The target is a winged helix-turn-helix domain-containing protein from Actinomycetes.

Target sequence: MGSLVVDPGRFEIRVDGRLTECTPGEFRVLEILASAPGRVFTRKQILERLHGINRYVTTSTVDGHVMNLRRKIERDPTRPGLLLTVYGVGYKVAEVRSADEVCGGGGVSRAR

Starting binder sequence: PGPRERREAARRLRRLKRKLRRLQRQVAAHPGLSPRNRRDLEEWAAFGAPVEDPTQMQHLLEKAERLFERAKREAAQ

Modelled complex:
Amino acid sequence: MGSLVVDPGRFEIRVDGRLTECTPGEFRVLEILASAPGRVFTRKQILERLHGINRYVTTSTVDGHVMNLRRKIERDPTRPGLLLTVYGVGYKVAEVRSADEVCGGGGVSRAR
Amino acid sequence: PGPRERREAARRLRRLKRKLRRLQRQVAAHPGLSPRNRRDLEEWAAFGAPVEDPTQMQHLLEKAERLFERAKREAAQ
């Protein structure tokens, strides 16, 4: 698992120190989820927060943003470790826990 | 920060918000922007409405301006 930094002041996302380009919708979704790591947000909860003045936006828009974000921030988008689905409920950003999530070649996390 | 610094920040913020409104008008007037680029520009501009920090507003404007220039190039191809 890598390091994920959301910088609302610059509207930027960094993964392992690298600046990651994102659309406004992608940035907003990640900002919402990262505001409470480990908390599960339903698609409806995410939609309510995407814009103060909601346009005609659907839950499929949220899924699309999550898919696009995973391609940008996950080491393997098909096996996400940062931006997680809680099936039947919604999405969350993983809490950063102890550094012992090292697996041989895949050690991400560690030294936190 | 002191009263003078707050007044300077407020003046800078007003100037930056005027620039953002000008950008919004330019975006609205541009006929060739793709729907995706238009939506993204409008959404970045909307992020600016509640911003009260001039430095944050400056970063927003720079991001929106770069996207607008790119969107215009794409529209011209």
């Amino acid at each position: 698992m890598g390091s994920l930094v959301v910088d609302p002041g610059r509207f930027e996302i960094r993964v392992d120190g690298r600046l990651t380009e994102c659309t406004p919708g992608e940035f907003r979704v990640l900002e919402i989820l990262a505001s409470a790591p480990g908390r599960v947000f339903t698609r409806k909860q995410i939609l309510e927060r995407l814009h103060g003045i909601n346009r005609y936006v659907t839950t499929s828009t949220v899924d699309g943003h999550v898919m696009n974000l995973r391609r940008k921030i996950e080491r393997d988008p098909t096996r996400p470790g940062l931006l997680l689905t809680v099936y039947g409920v919604g999405y969350k950003v993983a809490e950063v826990r102890s550094a012992d999530e090292v697996c041989g070649g895949g050690g991400v996390s560690r030294a936190r | 920060p002191g009263p003078r610094e707050r007044r300077e920040a407020a003046r800078r913020l007003r100037r930056l918000k005027r620039k953002l409104r000008r950008l919004q008008r330019q975006v609205a007037a541009h006929p060739g922007l793709s729907p995706r680029n238009r939506r993204d520009l409008e959404e970045w501009a909307a992020f600016g409405a509640p911003v009260e920090d001039p430095t944050q507003m400056q970063h927003l404007l720079e991001k929106a301006e770069r996207l607008f220039e790119r969107a215009k190039r794409e529209a011209a191809q």

All structures and binding effects described here were predicted by computation, and none was measured in a laboratory.

The first candidate carried F47L, in the binder's second helix, where the phenylalanine lay against target F11, P24 and R28. It came out far ahead in the prediction and became the template. Leucine kept P24 and reached target I53, while binder E43 gained contact with I53 and a hydrogen bond to target N54. The smaller hydrophobic side chain probably let this helix settle closer to those residues.

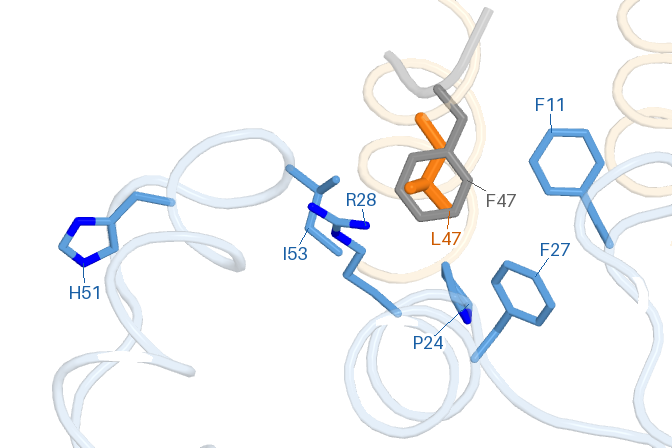
F47L near target F11, P24, R28 and I53, with the old side chain gray, the new one orange and the target's residues blue. Here and below, any dashes link polar atoms that lie close in one sampled model; the description keeps to bonds found in a majority of the models.

L60A shortened a leucine in the third helix that rested on target F11. The modelled interaction got weaker. Alanine still touched F11, but binder K63 lost its hydrogen bond to that residue's backbone. A methyl group probably covered too little of the aromatic ring.

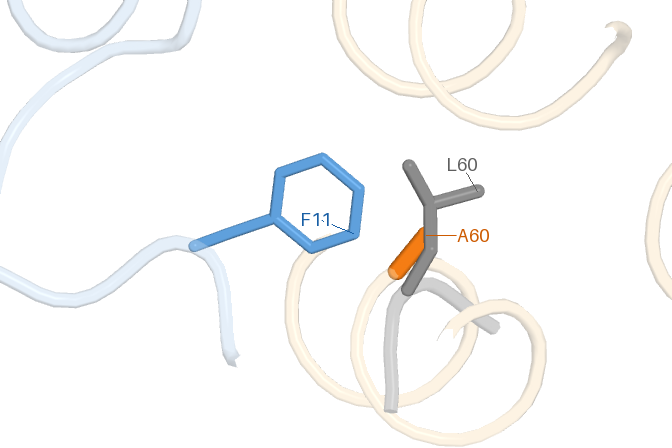
L60A beside target F11.

E43Q removed the charge from a second-helix glutamate that touched target P24, I53 and N54 and hydrogen-bonded to N54. The prediction was essentially unchanged, and the template stayed. Glutamine kept those neighbors without the bond, while binder L47 lost contact with P24 and binder K63 no longer lay against target F11. Neither the charge nor the bond seemed essential.

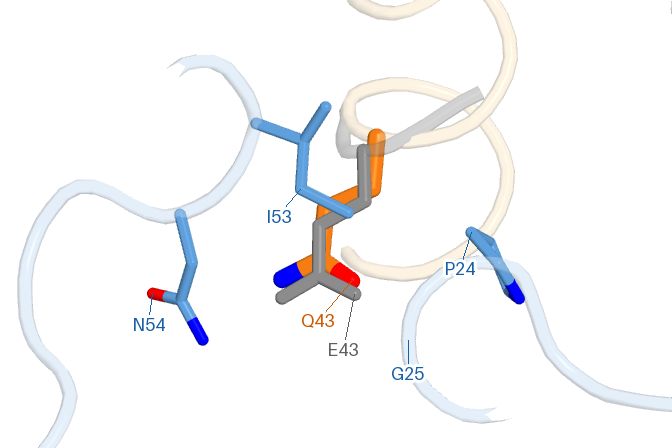
E43Q with target P24, G25, I53 and N54.

E43R reversed the charge of the same glutamate, the partner of target N54. This candidate also finished about level in the prediction. Arginine touched P24 and hydrogen-bonded to N54, although it missed I53, and binder L47 again left P24. The position appeared to accept long polar side chains of either charge.

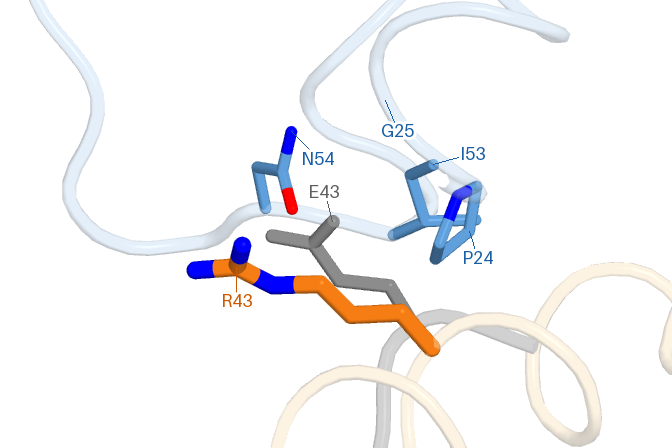
E43R with target P24, G25, I53 and N54.

In the third helix, K63T replaced a lysine that lay along target F11 and hydrogen-bonded to its backbone. The candidate fell far behind in the prediction, and the binder could not be placed reliably on the target. Threonine probably lacked the reach, and its branching near the backbone is also less suited to a helix.

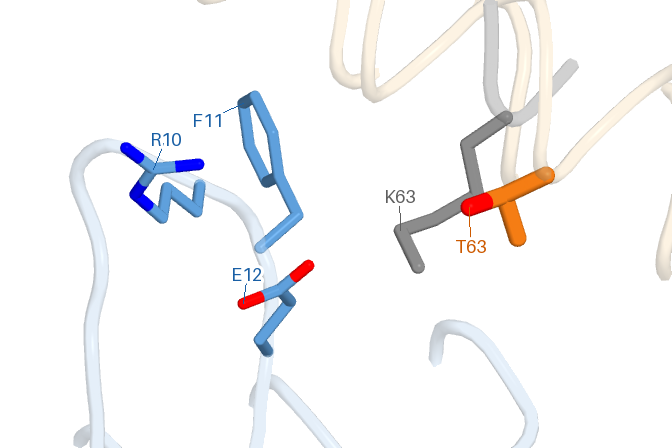
K63T with target R10, F11 and E12.

L47M exchanged the leucine touching target P24 and I53 for a flexible, unbranched side chain. The modelled interaction held about steady, so leucine was retained. Methionine met target F11, P24, F27 and R28, while both it and binder A46 lacked contact with I53. One set of hydrophobic contacts had apparently been traded for a comparable one.

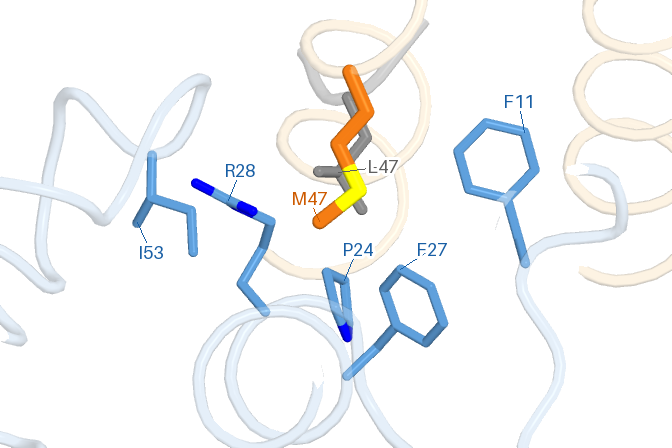
L47M among target F11, P24, F27, R28 and I53.

K63R kept the positive charge of the lysine that lay against target F11 and bonded to its backbone. It came out behind in the prediction. Arginine hydrogen-bonded to the backbones of target F11 and C22 but no longer rested against F11. The added bonding may not have compensated for lysine's closer fit.

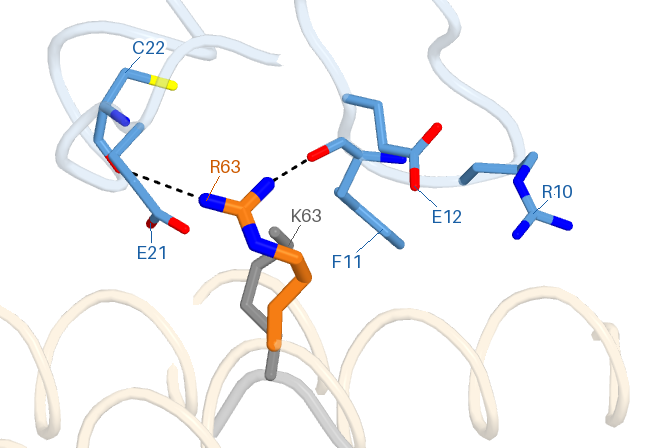
K63R with target F11, E21 and C22.

With K63V, the lysine alongside target F11 gave way to a short hydrophobic residue. The modelled interaction became much weaker. Valine only grazed target R10 and F11, and binder E43 lost its bond to target N54, though binder L47 gained target R28. As with threonine, a short, branched side chain seemed unable to span the gap.

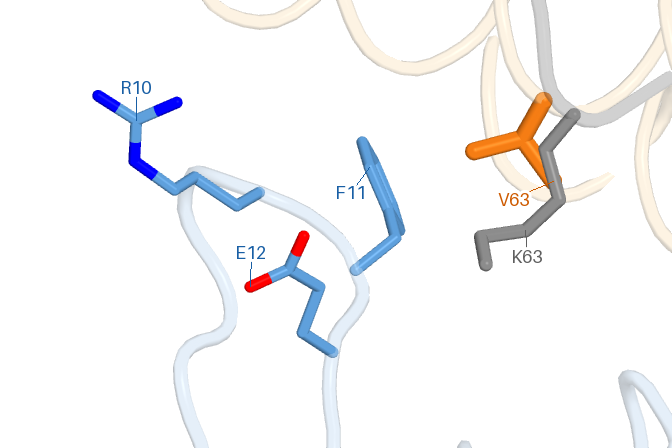
K63V with target R10, F11 and E12.

A46E introduced a charge in the second helix, where alanine touched target I53. The prediction put it behind the template. Glutamate kept I53, hydrogen-bonded to the backbone of target N54 and formed a salt bridge with target R55. However, binder E43 lost I53, and binder K63 lost its bond to target F11. The new pairings may not have repaid the cost of drawing a charged group out of water.

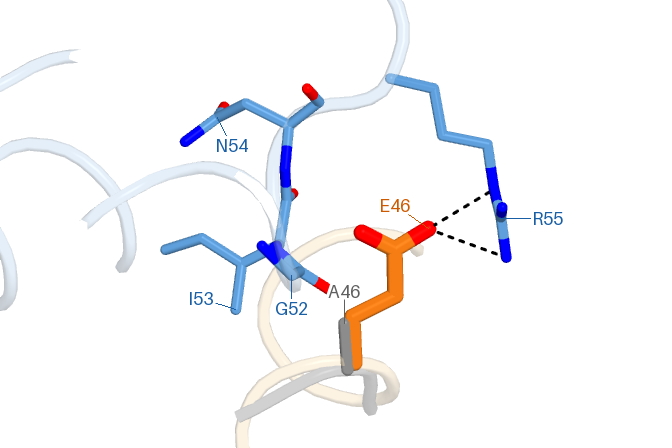
A46E with target I53, N54 and R55.

H30L changed a binder loop residue that had no lasting contact with the target. It came out ahead in the prediction and became the template, now carrying F47L+H30L. Leucine also stayed clear of the target. Binder E43 gained a hydrogen bond to the backbone of target G25, while binder K63 lost its bond to target F11. An indirect effect through the binder's fold was possible, but the contacts did not explain the gain.

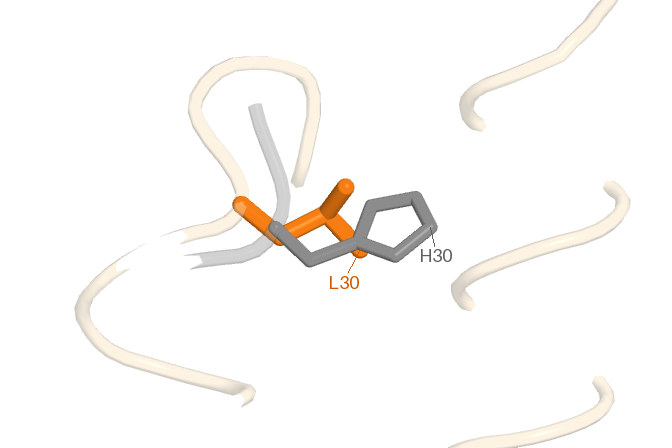
H30L, with no target residue close enough to be drawn.

K17R swapped one basic residue for another in the first helix, at a position without steady target contact. It made no appreciable difference to the prediction and was not kept. Arginine likewise remained off the interface. A salt bridge appeared between binder R70 and target E21, evidently with little net effect.

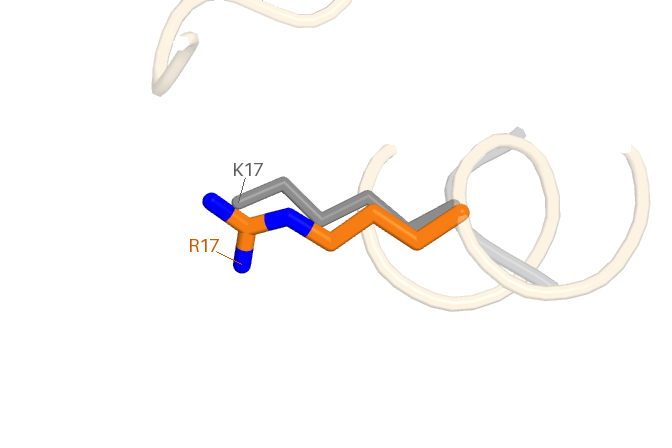
K17R, with no target residue near enough to be shown.

L47D put an acidic group in place of the leucine against target P24 and I53. The modelled interaction weakened sharply, and no dependable binding arrangement emerged. Although target R28 was nearby, this site probably needed a hydrophobic side chain and offered a short carboxylate too little in exchange for its water.

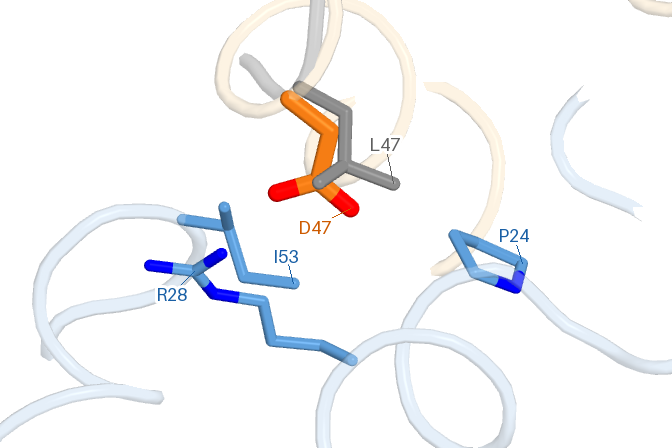
L47D laid onto the earlier design's pose, with target P24, R28 and I53.

A46M lengthened the alanine next to target I53 without adding charge. The candidate ran about even in the prediction, and alanine stayed. Methionine touched I53 and found no further partner, suggesting that extra bulk was tolerated but had little to contribute.

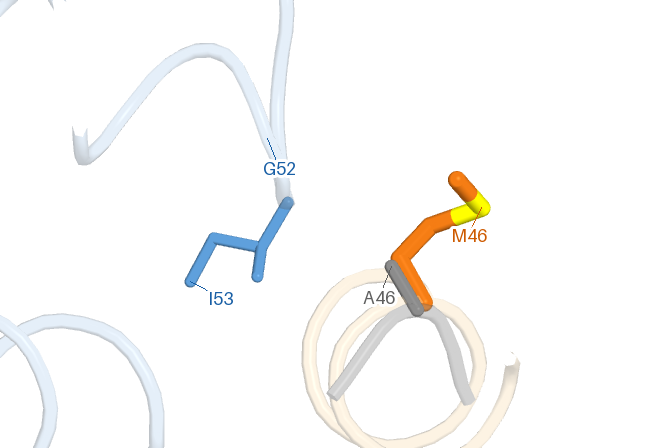
A46M beside target G52 and I53.

A46G removed the methyl group that met target I53. This candidate ended far behind in the prediction. Glycine made no persistent contact, and binder E43 lost its hold on target G25 and N54, although binder W44 gained target T23 and binder L47 gained target R28. The loss of a small hydrophobic contact, together with glycine's tendency to loosen helices, was a plausible cause.

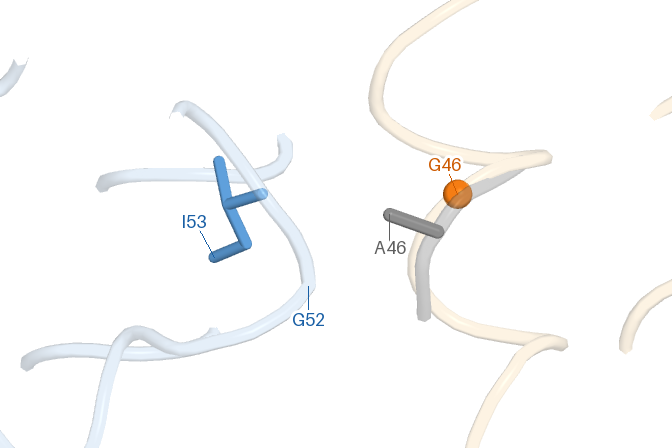
A46G beside target G52 and I53.

A46Q placed a neutral amide at the same alanine position against target I53. The modelled interaction got much weaker. Glutamine kept I53 and hydrogen-bonded to the backbone of target N54, while binder E43 lost its bond to target G25. Since methionine had been tolerated and glutamate had not, polarity seemed a likelier problem than size. The contacts did not fully account for so large a drop.

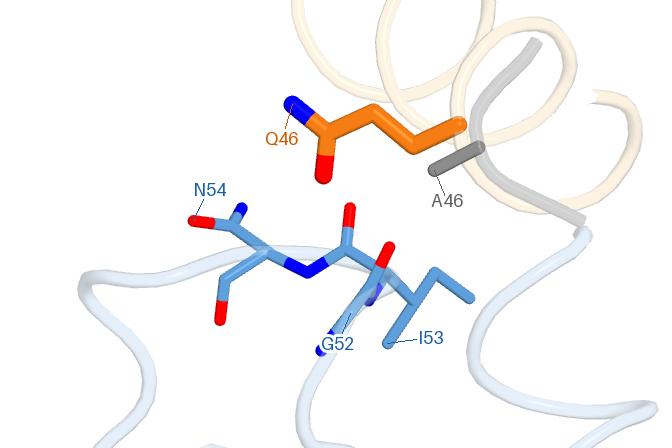
A46Q with target G52, I53 and N54.

W44Y substituted a smaller aromatic residue for the second-helix tryptophan that spanned target F11 and P24. The candidate came out far behind in the prediction. Tyrosine retained only P24, and the binder shifted: its E43 left target N54, and its L47 traded target I53 for R28. Tryptophan's broad ring system probably held the binder in register by covering F11 and P24 together.

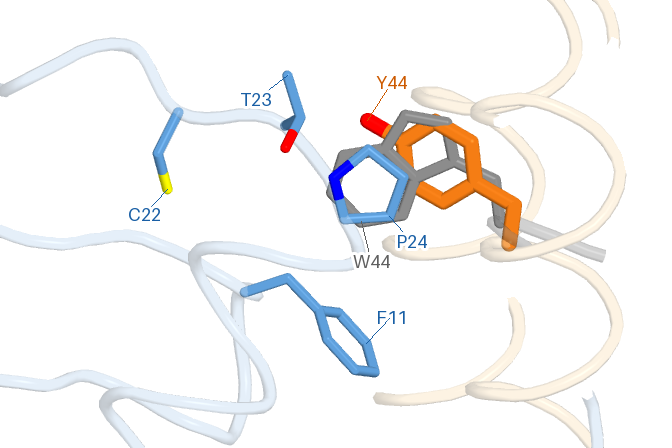
W44Y with target F11, C22, T23 and P24.

Q56L replaced a third-helix glutamine that hydrogen-bonded to the backbone of target P8 and touched target G9 and F11. The modelled interaction was far weaker, and the binder's placement became uncertain. Leucine's side chain cannot form that hydrogen bond, so the edit probably removed a polar anchor on the target loop.

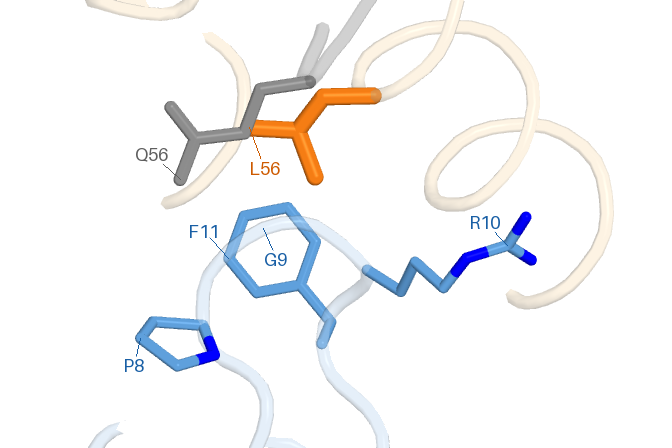
Q56L with target P8, G9, R10 and F11.

The best design overall was F47L+H30L, which came out far ahead of the starting binder in the prediction and had a confidently modelled interface.

Final binder sequence: PGPRERREAARRLRRLKRKLRRLQRQVAALPGLSPRNRRDLEEWAALGAPVEDPTQMQHLLEKAERLFERAKREAAQ

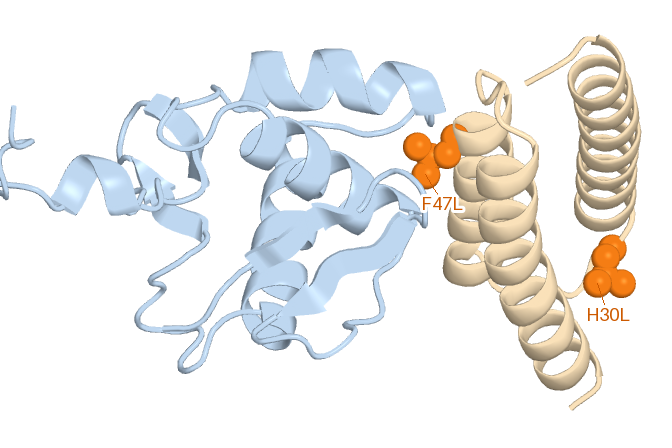
The whole final complex, with the target pale blue, the binder pale orange and the side chains that differ from the start as orange spheres.

Against this target, the predictions favored hydrophobic cover over F11, P24 and I53, edged by well-placed polar groups. In the binder's second helix, that meant tryptophan at 44 to span F11 and P24, leucine or methionine at 47, and alanine or methionine at 46 against I53. Position 43, near target N54, accepted glutamate, glutamine or arginine. In the third helix, the preferred residues were glutamine at 56 for the backbone of target P8, with leucine at 60 and lysine at 63 against F11. Leucine at binder position 30 helped from outside the interface. Binder D40 on target T23 and P24, H59 on target R10 and R66 paired with target E21 completed the final interface but were never varied.

The predictions disfavored phenylalanine or aspartate at binder position 47, glycine or long polar side chains at 46, and tyrosine at 44. They also went against leucine at 56, alanine at 60, and arginine or short, branched residues at 63. New hydrogen bonds and salt bridges did not by themselves make the modelled interaction stronger.